# Mutating a minibinder against a DUF6984 protein

The target is a DUF6984 domain-containing protein from Sphingobacteriaceae.

Target sequence: MLRRKLNPEEVALITWMIKDTDEGASIIDILEELVVEEMEDGRMGSLRVVVEGEDNRLFSRELATADLFDADLVPVFISVNLDTEGHFFELDVFKADFSPLKNTFRPPSAGLI

Starting binder sequence: SPSNWREMTAEELFAESPEALKAVPKVPDVIIRTELKKLLKRAGIAAYNGKKDPEATREVFTLLDAVQ

The predicted pose of the binder on its target:
Amino acid sequence: MLRRKLNPEEVALITWMIKDTDEGASIIDILEELVVEEMEDGRMGSLRVVVEGEDNRLFSRELATADLFDADLVPVFISVNLDTEGHFFELDVFKADFSPLKNTFRPPSAGLI
Amino acid sequence: SPSNWREMTAEELFAESPEALKAVPKVPDVIIRTELKKLLKRAGIAAYNGKKDPEATREVFTLLDAVQ
């Protein structure tokens, strides 16, 4: 699957991570419209935000980070990253035992809204 | 940080992962931290699949030495 929209669990996770940031409200407003690709080295769940006609977007900074757990209780370190124009660029997922993500990640309090 | 990790195998890197992973969020340079995470993923995924990636492993420890 080359390109897709975020699923509801991904939208909920990203919203929870960024809702209290200065940039968060504008990103949340467009999350359901975004197109993402699963990253080649991210069998752990990492995603790149696709912008048509823009190649070579560059990482700038981590907007928000989270330390969470996968369904198998392995720690997962997640960051929402912005490009040099301040736009949502990627969701980076780093699983501590390097195994594939077992499900769409969610913390034990997945009902937070 | 360990200064002589140059010869570690992928299995050894995986065995050290809990401590190395705790150090990664604390690396202050965001560009180095991001590159370190990418290289750790590459080396660790290889190890998880029973393979070796000595180049990625070496580069991880080169970056760790550089930030000490």

All structures and binding outcomes here are computed predictions, not measurements.

## Round 1

Is T34Y predicted to weaken or strengthen association with the target?

It weakens predicted association relative to the starting design, which remains the reference. The binder's Thr34, on helix 2, only grazes target Phe59. With tyrosine there, the binder has no reliable placement. The large ring may not fit, though no contacts confirm this.

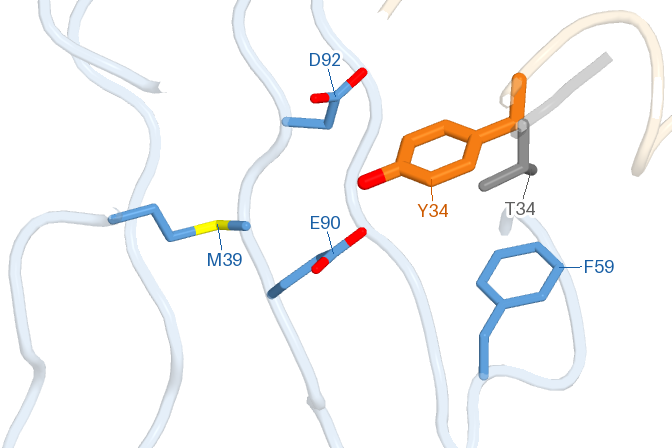
T34Y overlaid on the reference pose, with the old side chain gray, the new one orange, and target residues including Phe59 and Glu90 blue. In every panel, a dashed line is a polar contact in that particular model; the text goes by what most predictions agree on, which may be fewer bonds.

## Round 2

Is predicted binding lost with K41V/G44F?

Yes, it declines, and the reference stays. On binder helix 2, Lys41 forms a salt bridge with target Asp92, hydrogen-bonds to Ser46 and the Val93 backbone, and lies against Met44 and Phe94. The binder's Gly44 just brushes target Phe98. Valine cannot supply lysine's polar bonds, a plausible cost, but the variant's pose is uncertain and either mutation could be responsible.

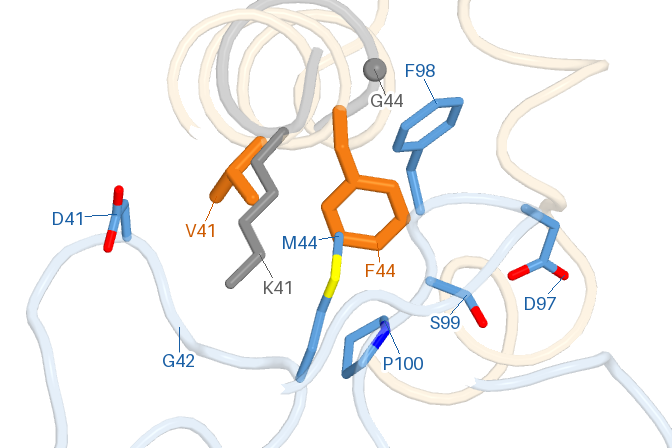
K41V/G44F overlaid on the reference pose near target Asp41, Met44 and Phe98.

## Round 3

Is the L21K/I45L variant expected to bind worse than the reference?

Yes, it is predicted to be worse and is set aside. Leu21 on binder helix 1 nestles against target Phe77, Phe94 and Ala96, while Ile45 on helix 2 meets target Asp41 and Met44. Burying a charge in the nonpolar patch may be costly, but with paired mutations and no dependable pose, the cause stays open.

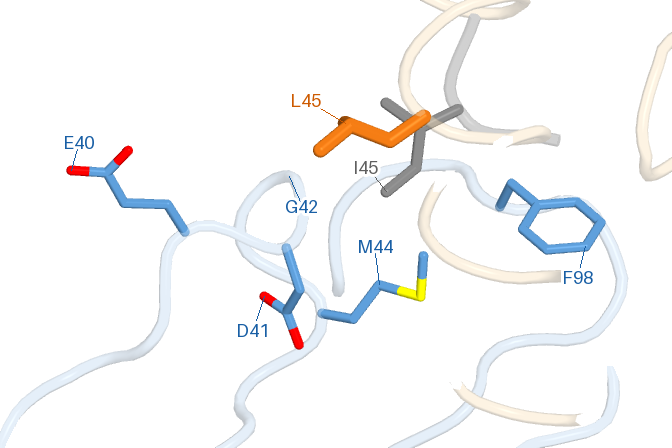
I45L beside target Asp41, Gly42 and Met44.

## Round 4

Does the F14Y variant hold on to the target more tightly?

Seemingly not; its predicted grip stays similar, and the reference is unchanged. Phe14 on binder helix 1 rests against target loop residues Asp97 and Phe98, whereas tyrosine only skims Phe98. The reduced contact has no evident cost in this setting.

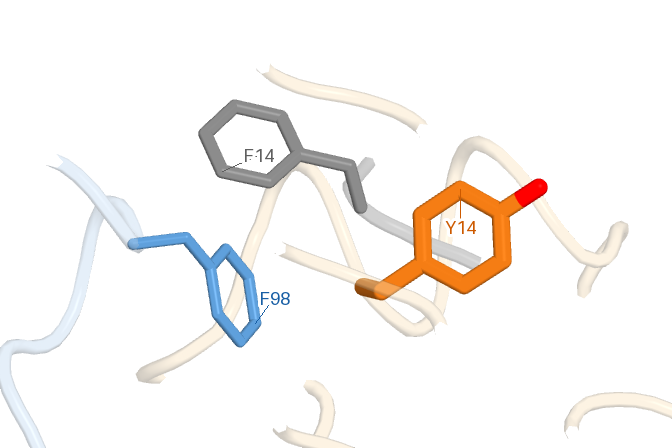
F14Y near target Phe98, with the old binder overlaid on the new pose.

## Round 5

Could you tell me whether L21V improves predicted affinity?

No, predicted affinity drops, so the binder keeps Leu21. The variant cannot be placed with confidence. Valine is nonpolar but shorter than leucine and less suited to a helix, so it may fail to fill the space by target Phe77, Phe94 and Ala96.

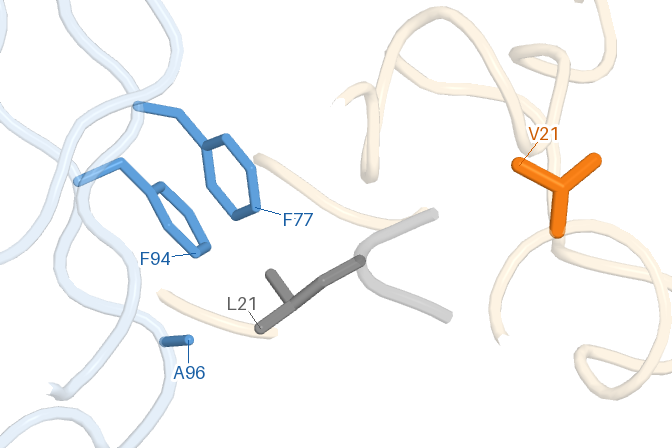
L21V overlaid on the reference pose beside target Phe77, Phe94 and Ala96.

## Round 6

Does P25R weaken or strengthen the modelled association?

It strengthens it greatly in the prediction, and this variant becomes the reference. Pro25 on binder helix 1 has no lasting contact with the target. Arginine forms a salt bridge with target Asp67 and leans on Phe77, while the binder's Lys41 gains contact with target Asp41. A long, positively tipped side chain probably suits an acid beside an aromatic ring, and removing proline may also help the helix.

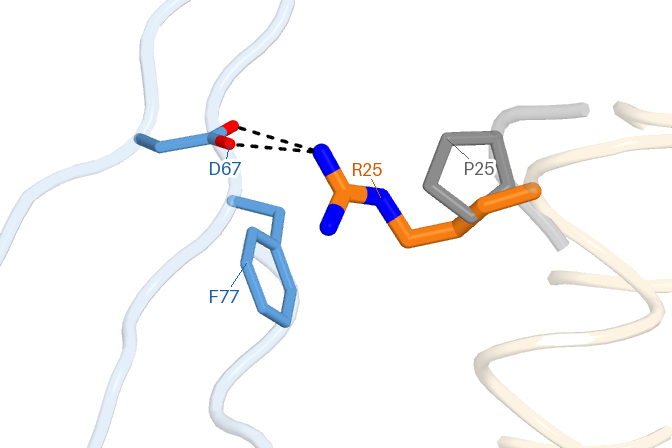
P25R with target Asp67 and Phe77.

## Round 7

Is computed binding lost with R33I/I45F?

Yes, it declines sharply, and neither mutation is kept. On binder helix 2, Arg33 pairs with target Glu62, and Ile45 sits against the target loop at Asp41, Gly42 and Met44. Isoleucine cannot make that salt bridge, and phenylalanine may crowd the loop. No trustworthy pose emerges, and the two effects cannot be separated.

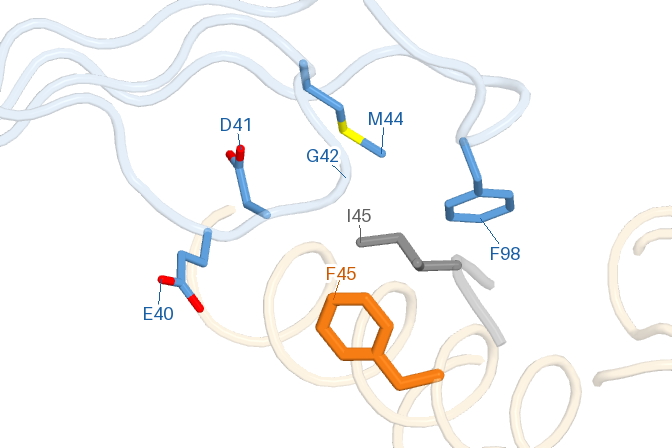
I45F overlaid on the reference pose near target Asp41, Gly42 and Met44.

## Round 8

Is the K37W variant predicted to bind worse than the reference?

Yes, far worse, so the reference stands. Lys37 on binder helix 2 forms salt bridges with target Glu62 and Asp92 and lies along Phe94. The variant has no reliable pose, but tryptophan presumably suits this acidic site poorly because it removes the positive charge while adding bulk.

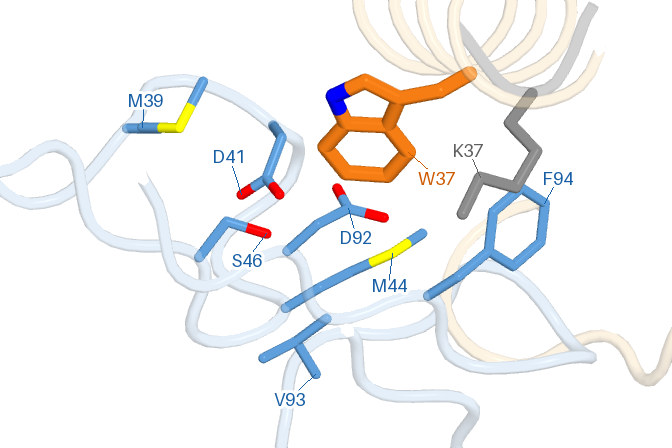
K37W overlaid on the reference pose near target Met44, Asp92 and Phe94.

## Round 9

Does the T34H variant hold on to the target more tightly?

Seemingly yes; predicted binding improves, and T34H joins P25R in the reference. The binder's Thr34 by now rests against target Phe59. Histidine keeps that contact and adds a hydrogen bond to target Glu90. Its compact polar ring may fit where the longer tyrosine of round 1 does not, although the two are tested on different references.

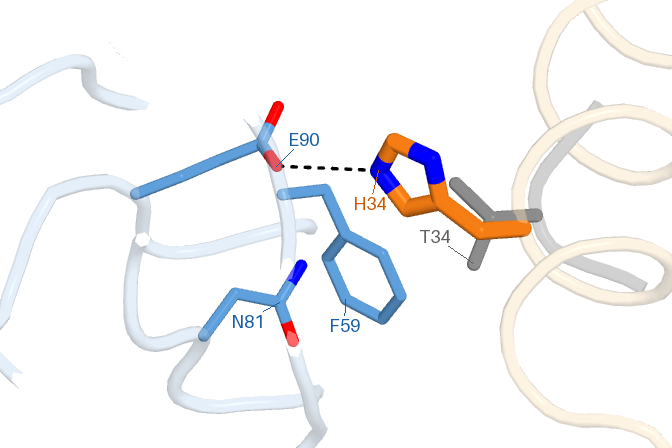
T34H with target Phe59, Asn81 and Glu90.

## Round 10

Would you say that K37V improves predicted affinity?

No, predicted affinity drops steeply, and the binder keeps Lys37. Valine still touches target Phe94 but gives up the salt bridges to Glu62 and Asp92. Elsewhere, binder Phe14, Leu21 and Val30 lose contact with target Phe98, Ala96 and Glu62, respectively. This suggests that the lysine helps seat both helices.

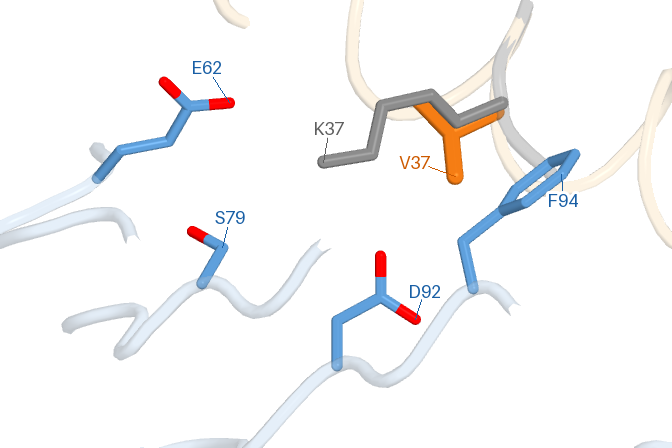
K37V among target Glu62, Ser79, Asp92 and Phe94.

## Round 11

Is K37E expected to weaken or strengthen the association?

It weakens predicted association and is not kept. Glutamate preserves the contact with target Phe94 but brings negative charge close to Glu62 and Asp92, probably repelling them. Every replacement at binder position 37 points to a need for positive charge. The contacts do not clearly explain why glutamate costs less than valine.

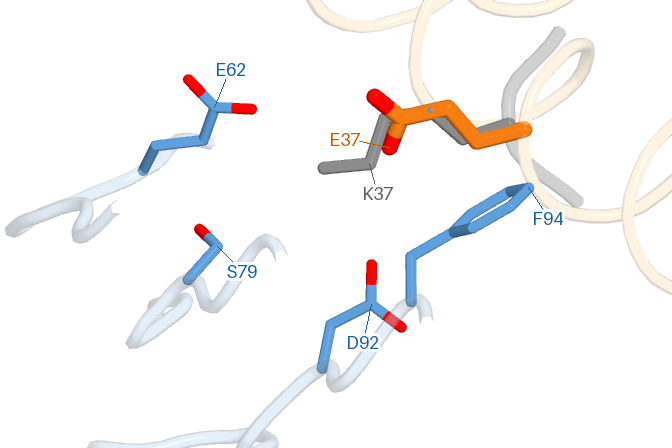
K37E among target Glu62, Ser79, Asp92 and Phe94.

## Round 12

Is predicted binding lost with F14Y on the current reference?

Yes, it declines, so the binder retains Phe14. Phenylalanine sits against target Phe98, which tyrosine hardly reaches, perhaps because its hydroxyl shifts the ring. A similar loss of contact is tolerated in round 4, and the contacts do not account for the difference.

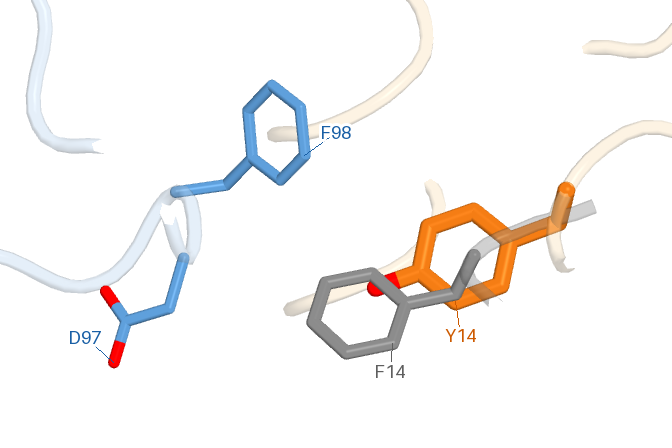
F14Y beside target Asp97 and Phe98.

## Round 13

Is the L40F/I45V variant worse at binding than the reference?

Yes, it is predicted to be worse, and both mutations are dropped. At position 40 of binder helix 2, phenylalanine meets target Phe94 and Phe98 just as leucine does. At binder position 45, valine keeps target Gly42 but loses Asp41 and Met44. Either the added bulk or the lost packing could matter, and this pair cannot show which.

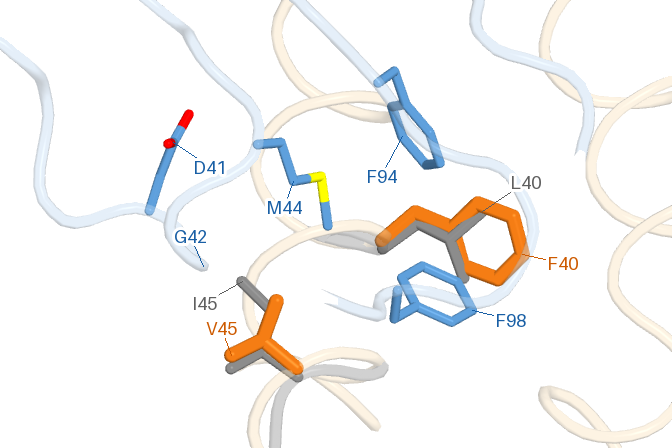
L40F/I45V with target Asp41, Gly42, Met44, Phe94 and Phe98.

## Round 14

Does the Y48P variant hold on to the target more tightly?

Seemingly not; its predicted grip loosens greatly, and the reference stays. Tyr48 on binder helix 2 covers the target loop at Phe98, Ser99 and Pro100. Proline makes no persistent contact, and binder Phe14 and Ile45 also part from target Phe98 and Met44, respectively. Losing the broad ring probably hurts, and proline may distort the helix too.

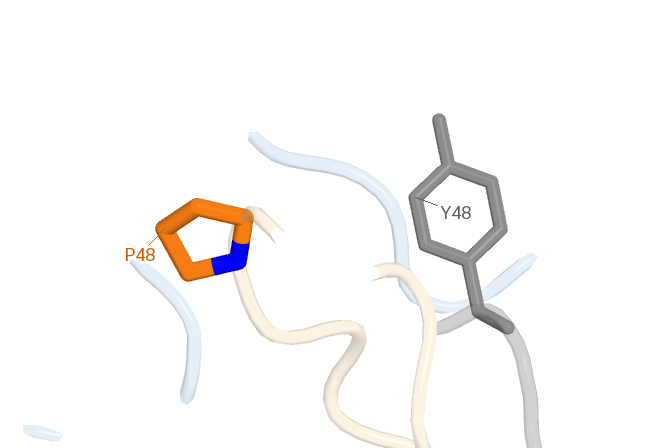
Y48P with the old binder overlaid on the new pose and no target residue near enough to draw.

## Round 15

Could you tell me whether K41F improves computed affinity?

No, computed affinity falls sharply, so the binder keeps Lys41. In the reference, this lysine forms salt bridges with target Asp41 and Asp92, hydrogen-bonds to Ser46 and the Val93 backbone, and contacts Met44 and Phe94. The variant's placement is uncertain. Like valine in round 2, phenylalanine lacks the charged amino group that this polar site appears to need.

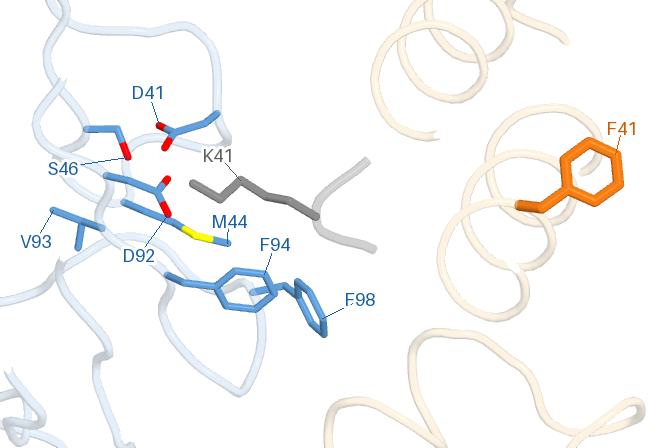
K41F overlaid on the reference pose near target Asp41, Ser46, Asp92 and Val93.

## Round 16

Does S17L/P18M weaken or strengthen the modelled association?

It strengthens predicted association by a wide margin, and both mutations enter the reference. On binder helix 1, Ser17 already touches target Phe98, while Pro18 has no consistent partner. Leu17 keeps the Phe98 contact, and Met18 reaches target Asp97 and Phe98. Larger nonpolar side chains may cover that ring better, and both favor a helix more than the residues they replace. Neither can be credited alone.

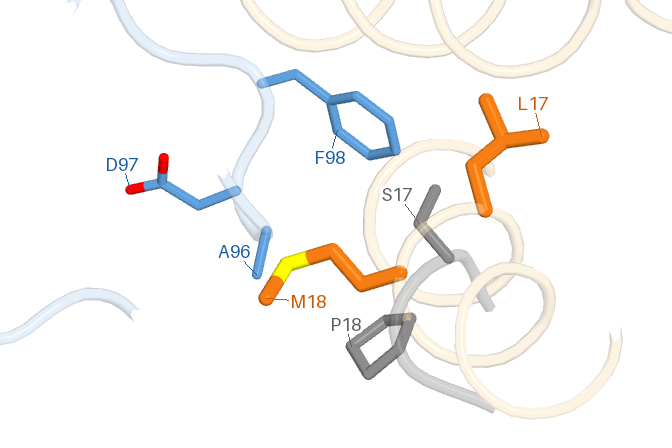
S17L/P18M beside target Ala96, Asp97 and Phe98.

## Round 17

Is predicted binding lost with I45S?

No, it is roughly preserved, and without a gain the reference keeps Ile45. Isoleucine lies against target Asp41, Gly42 and Met44, whereas serine only grazes Gly42 and Phe98. That packing seems dispensable here, which cautions against blaming position 45 for the paired mutations' results in rounds 3, 7 and 13.

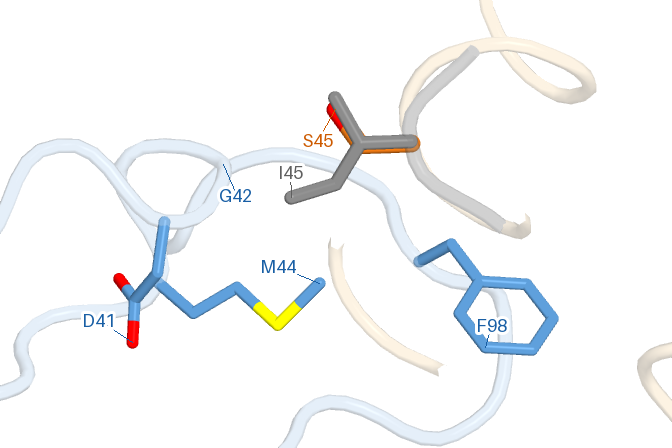
I45S near target Asp41, Gly42, Met44 and Phe98.

## The resulting design

The best design of the series carries S17L/P18M/P25R/T34H. It is predicted to bind far better than the start, with a confidently modelled interface.

Final sequence: SPSNWREMTAEELFAELMEALKAVRKVPDVIIRHELKKLLKRAGIAAYNGKKDPEATREVFTLLDAVQ

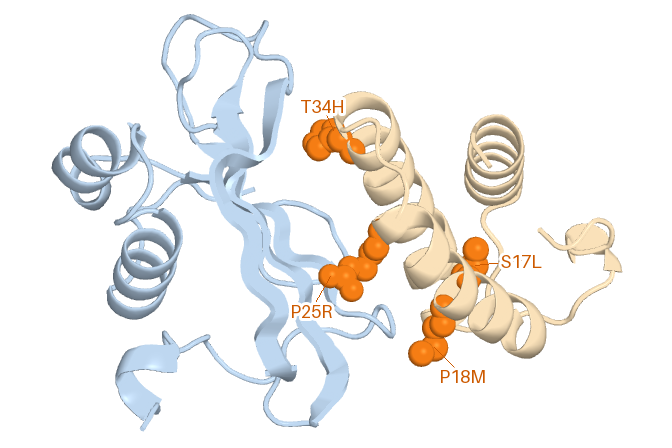
The final complex, with the target pale blue, the binder pale orange, and the S17L/P18M/P25R/T34H side chains as orange spheres.

## What this target wants from a binder

The predictions favor long, positive side chains facing the target's acids. Binder Lys37 pairs with target Glu62 and Asp92, binder Lys41 with target Asp41 and Asp92, and binder Arg25 with target Asp67. Binder Arg33 also reaches Glu62, though it is never tested alone. At binder position 34, they favor histidine, which touches target Phe59 and hydrogen-bonds to Glu90.

They also favor nonpolar cover for the target's aromatic rings. Binder Leu21 meets target Phe77 and Phe94, while binder Phe14, Leu17, Met18, Leu40 and Tyr48 gather around target Phe98. Binder position 45 tolerates a small polar residue.

The predictions disfavor nonpolar replacements for either lysine, an acid at binder position 37, valine at 21, tyrosine at 34 and proline at 48. Tyrosine at 14 is neutral at best.